Interviewer: The target is the uncharacterized protein YbgA from Escherichia coli: MNLQRFDDSTLIRIFALHELHRLKEHGLTRGALLDYHSRYKLVFLAHSQPEYRKLGPFVADIHQWQNLDDYYNQYRQRVVVLLSHPANPRDHTNVLMHVQGYFRPHIDSTERQQLAALIDSYRRGEQPLLAPLMRIKHYMALYPDAWLSGQRYFELWPRVINLRHSGVL

The starting nanobody, numbered sequentially along its chain, is: EVQLVESGGGLVQPGRSLTLSCAASGFTDDSWLSGWYRQAPGKQRELVAAIVYGVTTYADSVKGRFTISRDNAKNSIYLQMNSLRPEDTALYYCARGAFGDDGLSLVVWGQGTQVTVSS

In silico complex, binder last:
Amino acid sequence: MNLQRFDDSTLIRIFALHELHRLKEHGLTRGALLDYHSRYKLVFLAHSQPEYRKLGPFVADIHQWQNLDDYYNQYRQRVVVLLSHPANPRDHTNVLMHVQGYFRPHIDSTERQQLAALIDSYRRGEQPLLAPLMRIKHYMALYPDAWLSGQRYFELWPRVINLRHSGVL
Amino acid sequence: EVQLVESGGGLVQPGRSLTLSCAASGFTDDSWLSGWYRQAPGKQRELVAAIVYGVTTYADSVKGRFTISRDNAKNSIYLQMNSLRPEDTALYYCARGAFGDDGLSLVVWGQGTQVTVSS
């Protein structure tokens, strides 16, 4: 079976849908779905900001739904639509620019300029996505933030990229 | 234990269509990576199409002509083959593997169904 035939963005979509499937297997709850939605925010924004905005009201209405299985099926379909938009350098750059703001009070002006330059070199196609990601993960380790640490974005993209380079996939 | 049964192969003229079916005798769901492979005489087996969680991929040679789909209620996957060409002639195999966090944990193959495209 050839997972290598899927590109990196498509593999992210598969892993996101797999995790969502696992929530149903483990006894579906509103809390688990809300947690999933929160942890996937940056992944979703890297794929489609317009579809992410449409998803907000649907998630806000979760308590109005009597049948959680019906809600899950519709949420899943909306996630499928959102993730059908391939992640692209512009949307990744927007995510990385938001994230660098978490470190501004913690790192000096030289470090801030180096991080911004690395993100810009990714935007211009001069560096791969993994370059700014690994720098940000370094700062996340030095200056922990609970919400950032929970974001699947920083786990999934390095995982897929490293698996492809190692030939495991 | 999962067993796979393919059907729908046959002899057809170029430009015609066929639908291949693969029914599983044990439980599978969207988490199973499912695919169609083919092997022409004297050639290596190649991936034709695959599906997992509704996400599909196709070999370049069949893109736009073939469509893979899944029906979980019937525990079956399908390959709709349109605009068939003589080079599509092959033994077509269904394969499925349980997809998990570390990749595939179990891979099962069918026996194959022959497709022959000839005028």

Designer: All structures and binding effects described here are computed predictions rather than measurements.

Interviewer: What does Thr57→Asn do in the binder's CDR2 loop?

Designer: It is predicted to impair binding, so the starting design remains the incumbent. Threonine hydrogen-bonds to the backbone of target Arg5 and rests against Phe6. Asparagine touches target Gln4 and Phe6 without that bond, and the binder shifts, losing some contacts with target Met1 and Arg5. The cost may come from this wider rearrangement.

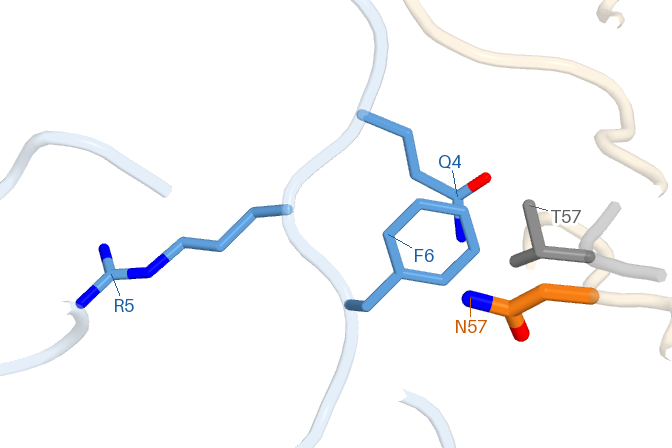
Thr57→Asn beside target Gln4, Arg5 and Phe6, with the old side chain gray, the new one orange and target residues blue. In every panel, a dashed line is a polar contact in that particular model; some don't hold up in repeat predictions, and the text doesn't count them.

Interviewer: And Val52→Ile, in the same loop?

Designer: The modelled interaction gets stronger, and this design becomes the incumbent. Both side chains meet Ile14 on a target helix, and isoleucine's extra carbon plausibly fills that hydrophobic spot more fully. Binder Ala95 also gains contact with target Met1.

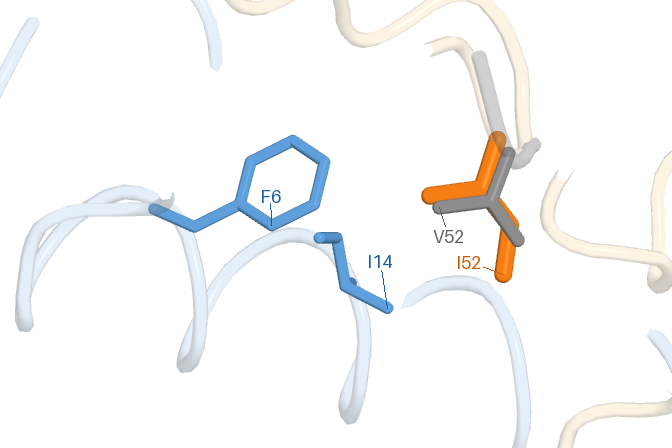
Val52→Ile with target Phe6 and Ile14.

Interviewer: What about Thr56→Met, also in CDR2?

Designer: It scores level with the incumbent and is not kept. Either residue only grazes target Phe6, so the longer side chain appears to have little to engage.

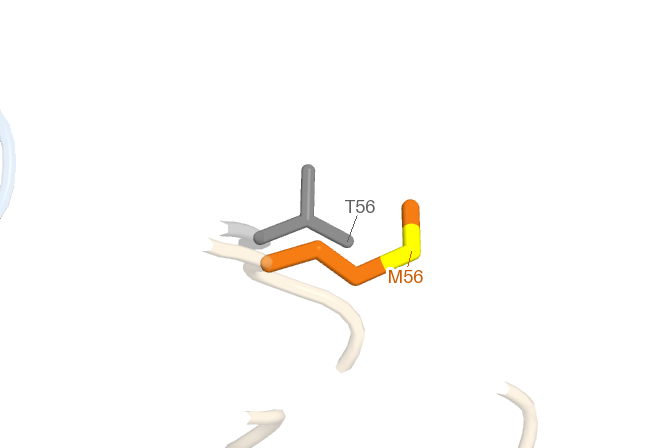
Thr56→Met, with no target residue near enough to draw.

Interviewer: Next door, how does Val55→Tyr fare?

Designer: This design is predicted to bind better and takes over as incumbent. Valine touches target Phe6, Arg13 and Ile14, whereas tyrosine lies along the helix against Thr10, Arg13 and Leu17. Its flat ring probably suits the nonpolar parts of those side chains. Meanwhile, binder Ile52 picks up target Phe6.

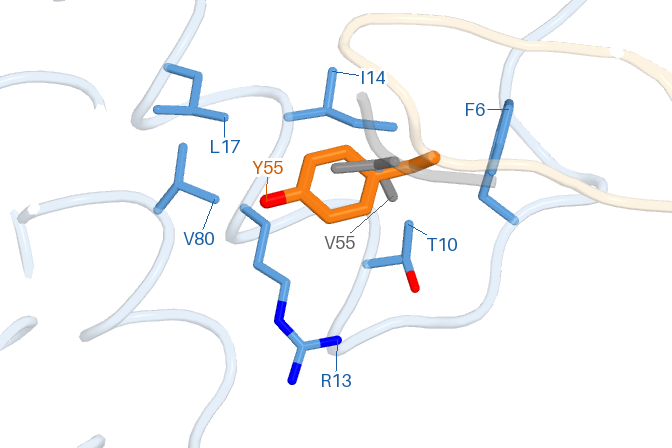
Val55→Tyr among target Phe6, Thr10, Arg13, Ile14, Leu17 and Val80.

Interviewer: What happens with Asp29→Thr in CDR1?

Designer: It scores slightly below the incumbent, so aspartate stays. Aspartate just brushes target His21, and threonine has no consistent partner. So faint a contact says little about the small decline.

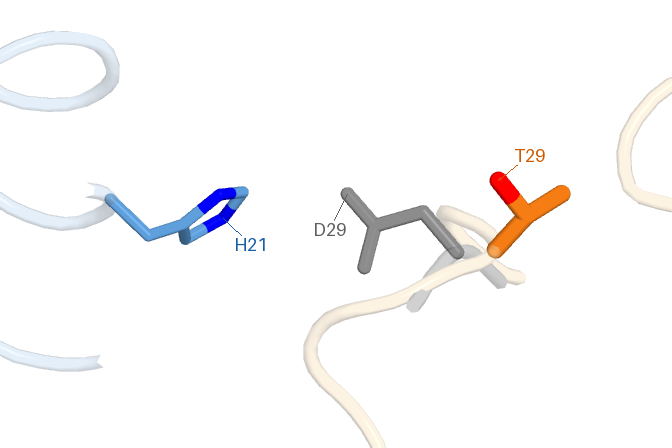
Asp29→Thr near target His21.

Interviewer: Suppose Leu33→Gln in CDR1 comes with Tyr53→His in CDR2?

Designer: The pair is predicted to be very harmful and is dropped. In the incumbent, Leu33 nestles against target Met1, Leu3 and Phe6, while Tyr53 covers target Leu17, His18 and His21 and hydrogen-bonds to His18. The edited binder cannot be placed reliably, so its contacts are unknown. Losing hydrophobic surface at both patches is a likely cause, but neither edit can be blamed individually.

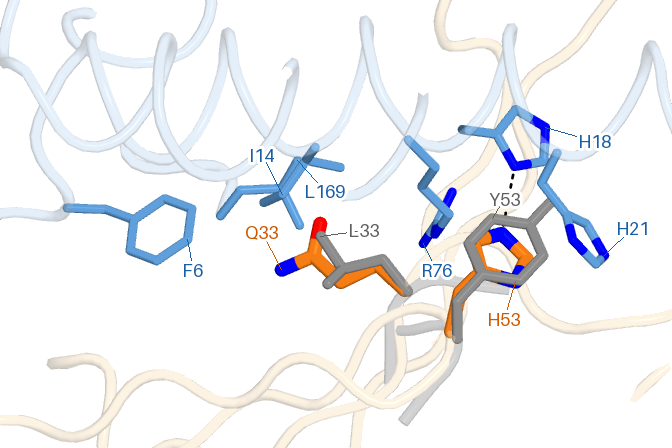
Leu33→Gln and Tyr53→His, with the old binder laid onto the new pose, near target Phe6, Ile14, His18 and His21.

Interviewer: And Trp32→Tyr in CDR1 with Leu104→Val in CDR3?

Designer: Together they are predicted to improve binding, and both enter the incumbent. Position 32 has no lasting target contact before or after. Val104 keeps leucine's contact with target Met1 and adds Leu3. Elsewhere, binder Tyr37 gains a hydrogen bond to the backbone of target Asn2, and binder Asp60 a salt bridge with target Arg5. The target's N-terminal stretch may sit more snugly, though the credit cannot be divided between the edits.

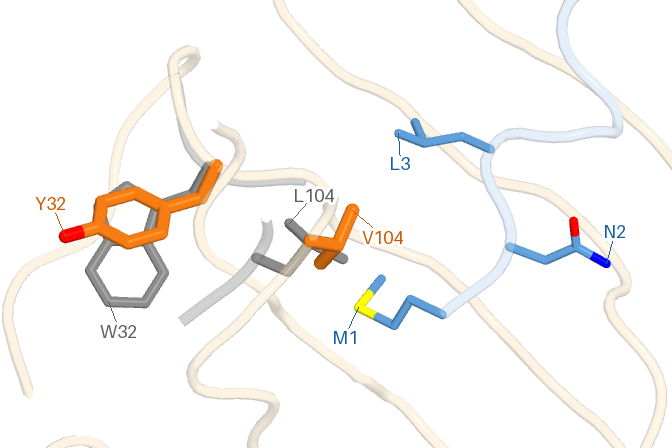
Leu104→Val and Trp32→Tyr with target Met1, Asn2 and Leu3.

Interviewer: What follows from Phe99→Gln in CDR3?

Designer: The modelled interaction gets much weaker, so phenylalanine stays. Its ring sits among target Leu3, Ile14, Phe15 and His18, and its backbone hydrogen-bonds to His18. Glutamine holds no stable contact, and the binder adopts a different pose. A polar amide presumably cannot replace the ring in this largely hydrophobic cluster.

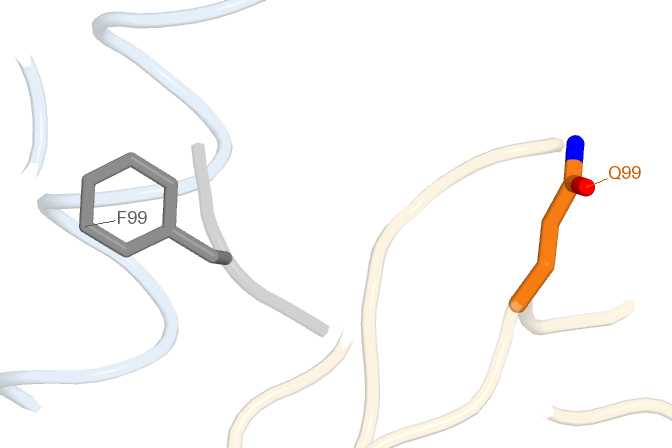
Phe99→Gln, with the old binder laid onto the new pose and no target residue close enough to show.

Interviewer: How about Ser31→Gly and Ser34→Met, both in CDR1?

Designer: They are predicted to be harmless but no help, and neither is kept. Ser31 leans on target His21, while glycine only skims His18 and His21. Position 34 hardly reaches target Met1 either way. A new hydrogen bond from binder Asp29 to target His21 may offset the lost packing.

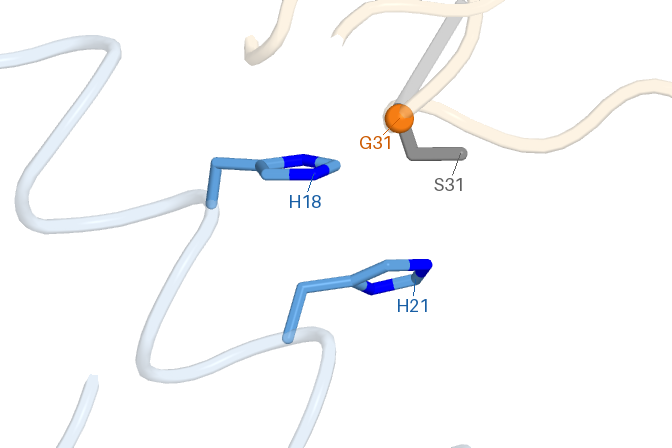
Ser31→Gly beside target His18 and His21.

Interviewer: What does Tyr55→Leu do?

Designer: That design is predicted to bind worse, and tyrosine stays. In the incumbent, the ring spans target Thr10, Arg13, Ile14 and Leu17. Leucine keeps all but Leu17, and binder Ile52 loses target Phe6. Hydrophobicity alone seems insufficient without tyrosine's reach and shape.

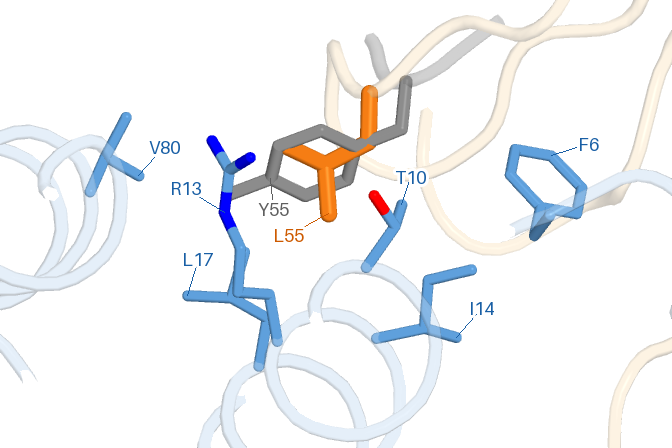
Tyr55→Leu with target Thr10, Arg13, Ile14 and Leu17.

Interviewer: And Phe99→Ser?

Designer: It scores far below the incumbent and is discarded. Serine hydrogen-bonds to target Glu25 in a shifted pose, but the ring's contacts with target Leu3, Ile14, Phe15 and His18 are gone. As with glutamine, a polar side chain appears to be a poor substitute for a hydrophobic anchor.

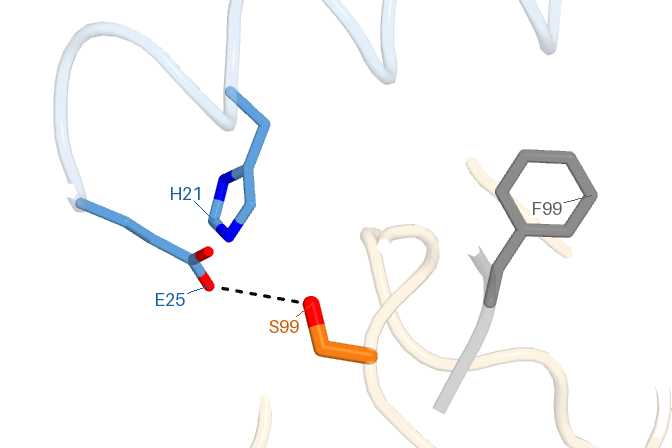
Phe99→Ser near target His21 and Glu25, with the old binder laid onto the new pose.

Interviewer: What about Thr57→Ala together with Val107→Ile in CDR3?

Designer: Predicted binding is about unchanged, so the incumbent stands. Alanine still touches target Arg5 and Phe6, although the hydrogen bonds from binder positions 57 and 58 to Arg5 disappear. Isoleucine meets target Met1, as valine does. Those bonds look dispensable here, unless one edit compensates for the other.

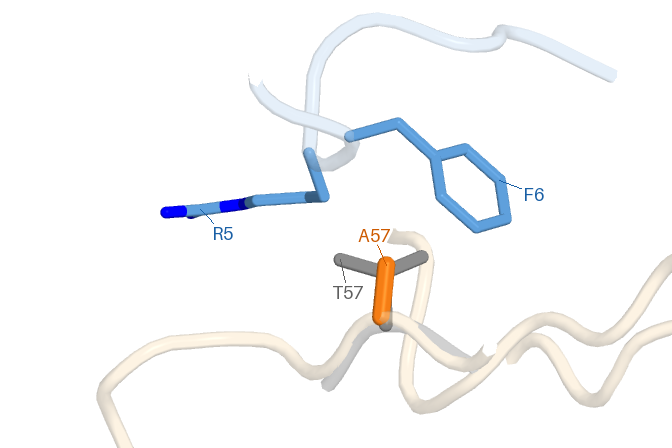
Thr57→Ala beside target Arg5 and Phe6.

Interviewer: How does Thr57→Trp compare?

Designer: It scores about even with the incumbent and is not adopted. Tryptophan preserves the contacts with target Arg5 and Phe6, including the bond to Arg5's backbone. Binder Leu33 and Ile52 gain contacts along the target's N-terminal stretch while framework residues Tyr37 and Leu47 lose theirs, which may amount to an even trade.

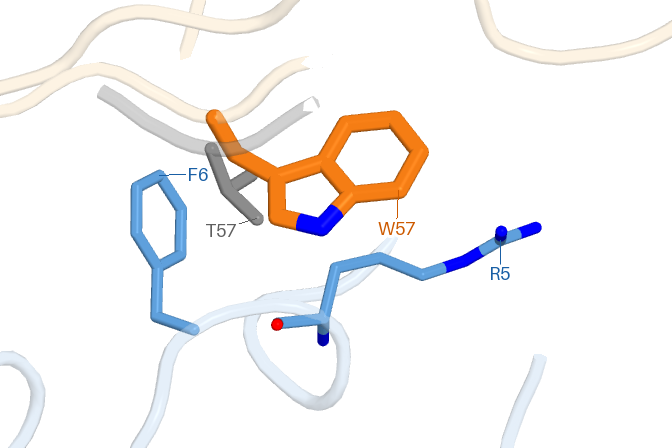
Thr57→Trp beside target Arg5 and Phe6.

Interviewer: And Thr57→Tyr combined with Val107→Phe?

Designer: The combination is predicted to impair binding and is set aside. Tyr57 still touches target Arg5 and Phe6, with a hydrogen bond to Arg5 replacing threonine's bond to its backbone. Phe107 still meets target Met1. However, binder Tyr37 loses its bond to target Asn2, and binder Leu47 and Tyr58 lose contacts with target Arg5. Either larger ring could be disturbing the fit.

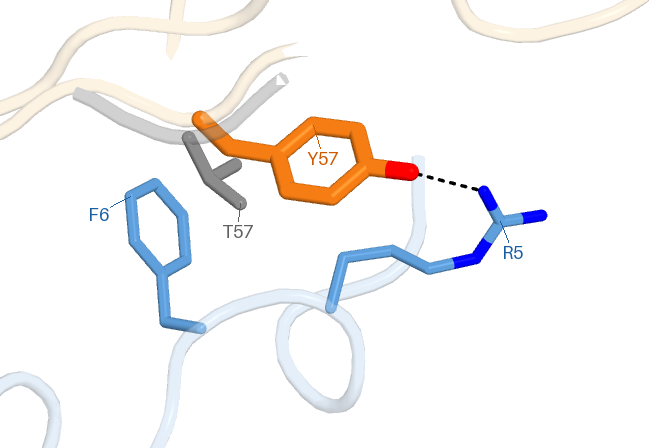
Thr57→Tyr, from the paired design, with target Arg5 and Phe6.

Interviewer: What does Thr57→Tyr do alone?

Designer: It is predicted to be harmless, with no gain to carry forward. Tyrosine makes the same contacts as in the pair, and binder Tyr37 and Tyr58 again lose their hydrogen bonds. Those losses alone therefore seem not to explain the previous decline, which points to Phe107, by itself or in combination with Tyr57.

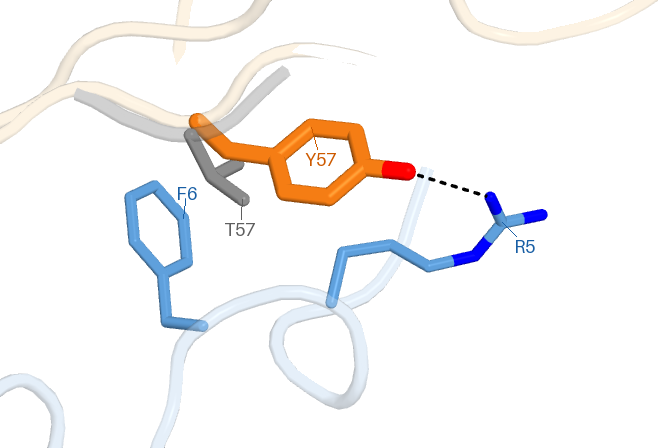
Thr57→Tyr alone, with target Arg5 and Phe6.

Interviewer: What happens with Tyr55→Trp?

Designer: The design is predicted to bind far worse, so Tyr55 remains. Tryptophan retains target Thr10, Arg13, Ile14 and Leu17 and even adds Val80, so the contacts do not explain the drop. Its bulkier ring may fit awkwardly, or tyrosine's hydroxyl may matter.

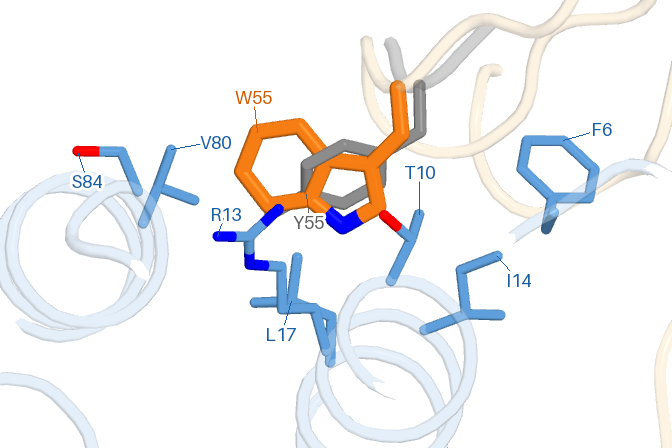
Tyr55→Trp among target Thr10, Arg13, Ile14, Leu17, Val80 and Ser84.

Interviewer: And Val107→Ile by itself?

Designer: The modelled interaction holds steady, and valine stays. Both residues rest on target Met1, where an extra carbon apparently adds little. This also suggests that Ile107 is not masking a penalty when paired with Ala57.

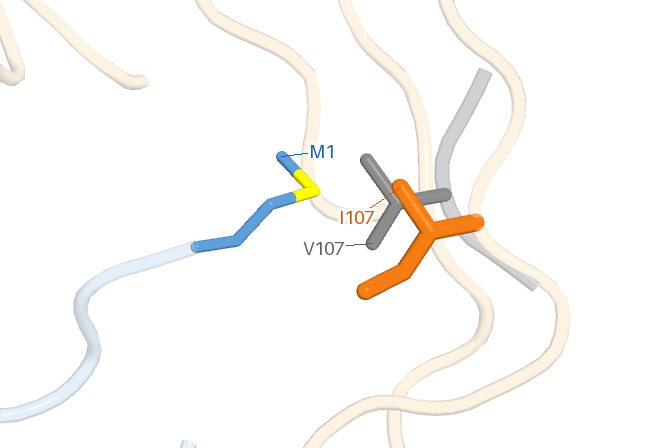
Val107→Ile beside target Met1.

Interviewer: How about Val104→Ile?

Designer: It scores on a par with the incumbent and is not kept. Valine touches target Met1 and Leu3, whereas isoleucine keeps only Leu3. Binder Trp109 picks up Met1, perhaps making up the difference.

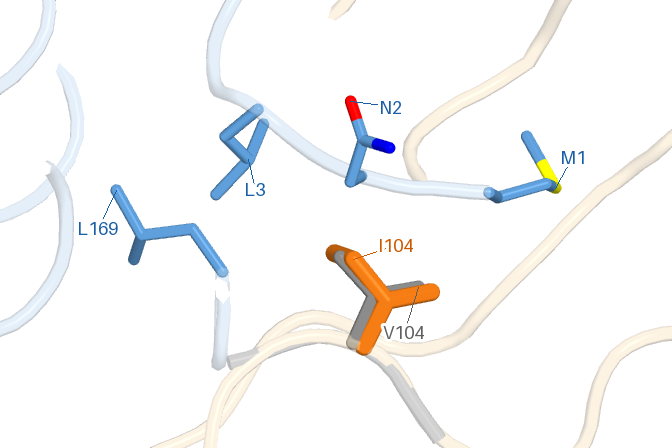
Val104→Ile with target Met1, Asn2, Leu3 and Leu169.

Interviewer: Which design comes out best overall?

Designer: The one carrying Trp32→Tyr, Val52→Ile, Val55→Tyr and Leu104→Val. It scores far above the start, and its interface is predicted with confidence. Its sequence is: EVQLVESGGGLVQPGRSLTLSCAASGFTDDSYLSGWYRQAPGKQRELVAAIIYGYTTYADSVKGRFTISRDNAKNSIYLQMNSLRPEDTALYYCARGAFGDDGVSLVVWGQGTQVTVSS

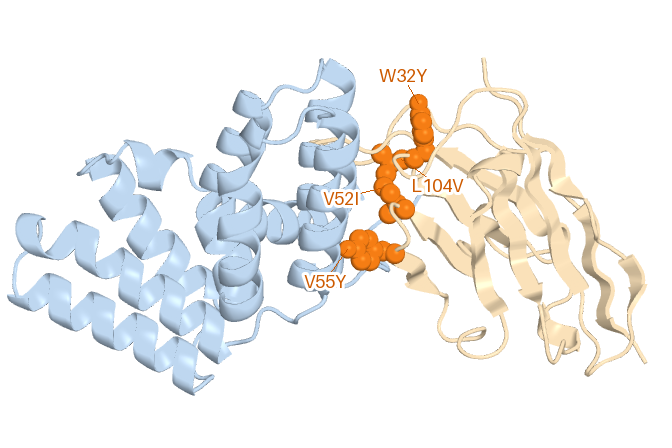
The final complex, with the target pale blue, the binder pale orange and side chains that differ from the start as orange spheres.

Interviewer: So what does this target want from a binder?

Designer: The predictions favor well-fitted hydrophobic side chains against the target's N-terminal stretch and the helix that follows. Along the helix, they prefer phenylalanine at binder position 99, isoleucine over valine at 52, and tyrosine over valine, leucine or tryptophan at 55. They also favor keeping Leu33 and Tyr53, though that evidence comes only from changing both together.

Around target Met1 and Leu3, valine or isoleucine suits binder positions 104 and 107. The best model also has salt bridges from binder Asp60 to target Arg5 and from binder Asp101 to target Arg22 and Arg159, but no edit tests them directly. Binder position 57 accepts threonine, alanine, tyrosine or tryptophan.

The predictions argue against asparagine at 57 and probably phenylalanine at 107. They weigh most heavily against polar replacements for Phe99, tryptophan at 55, and glutamine at 33 combined with histidine at 53.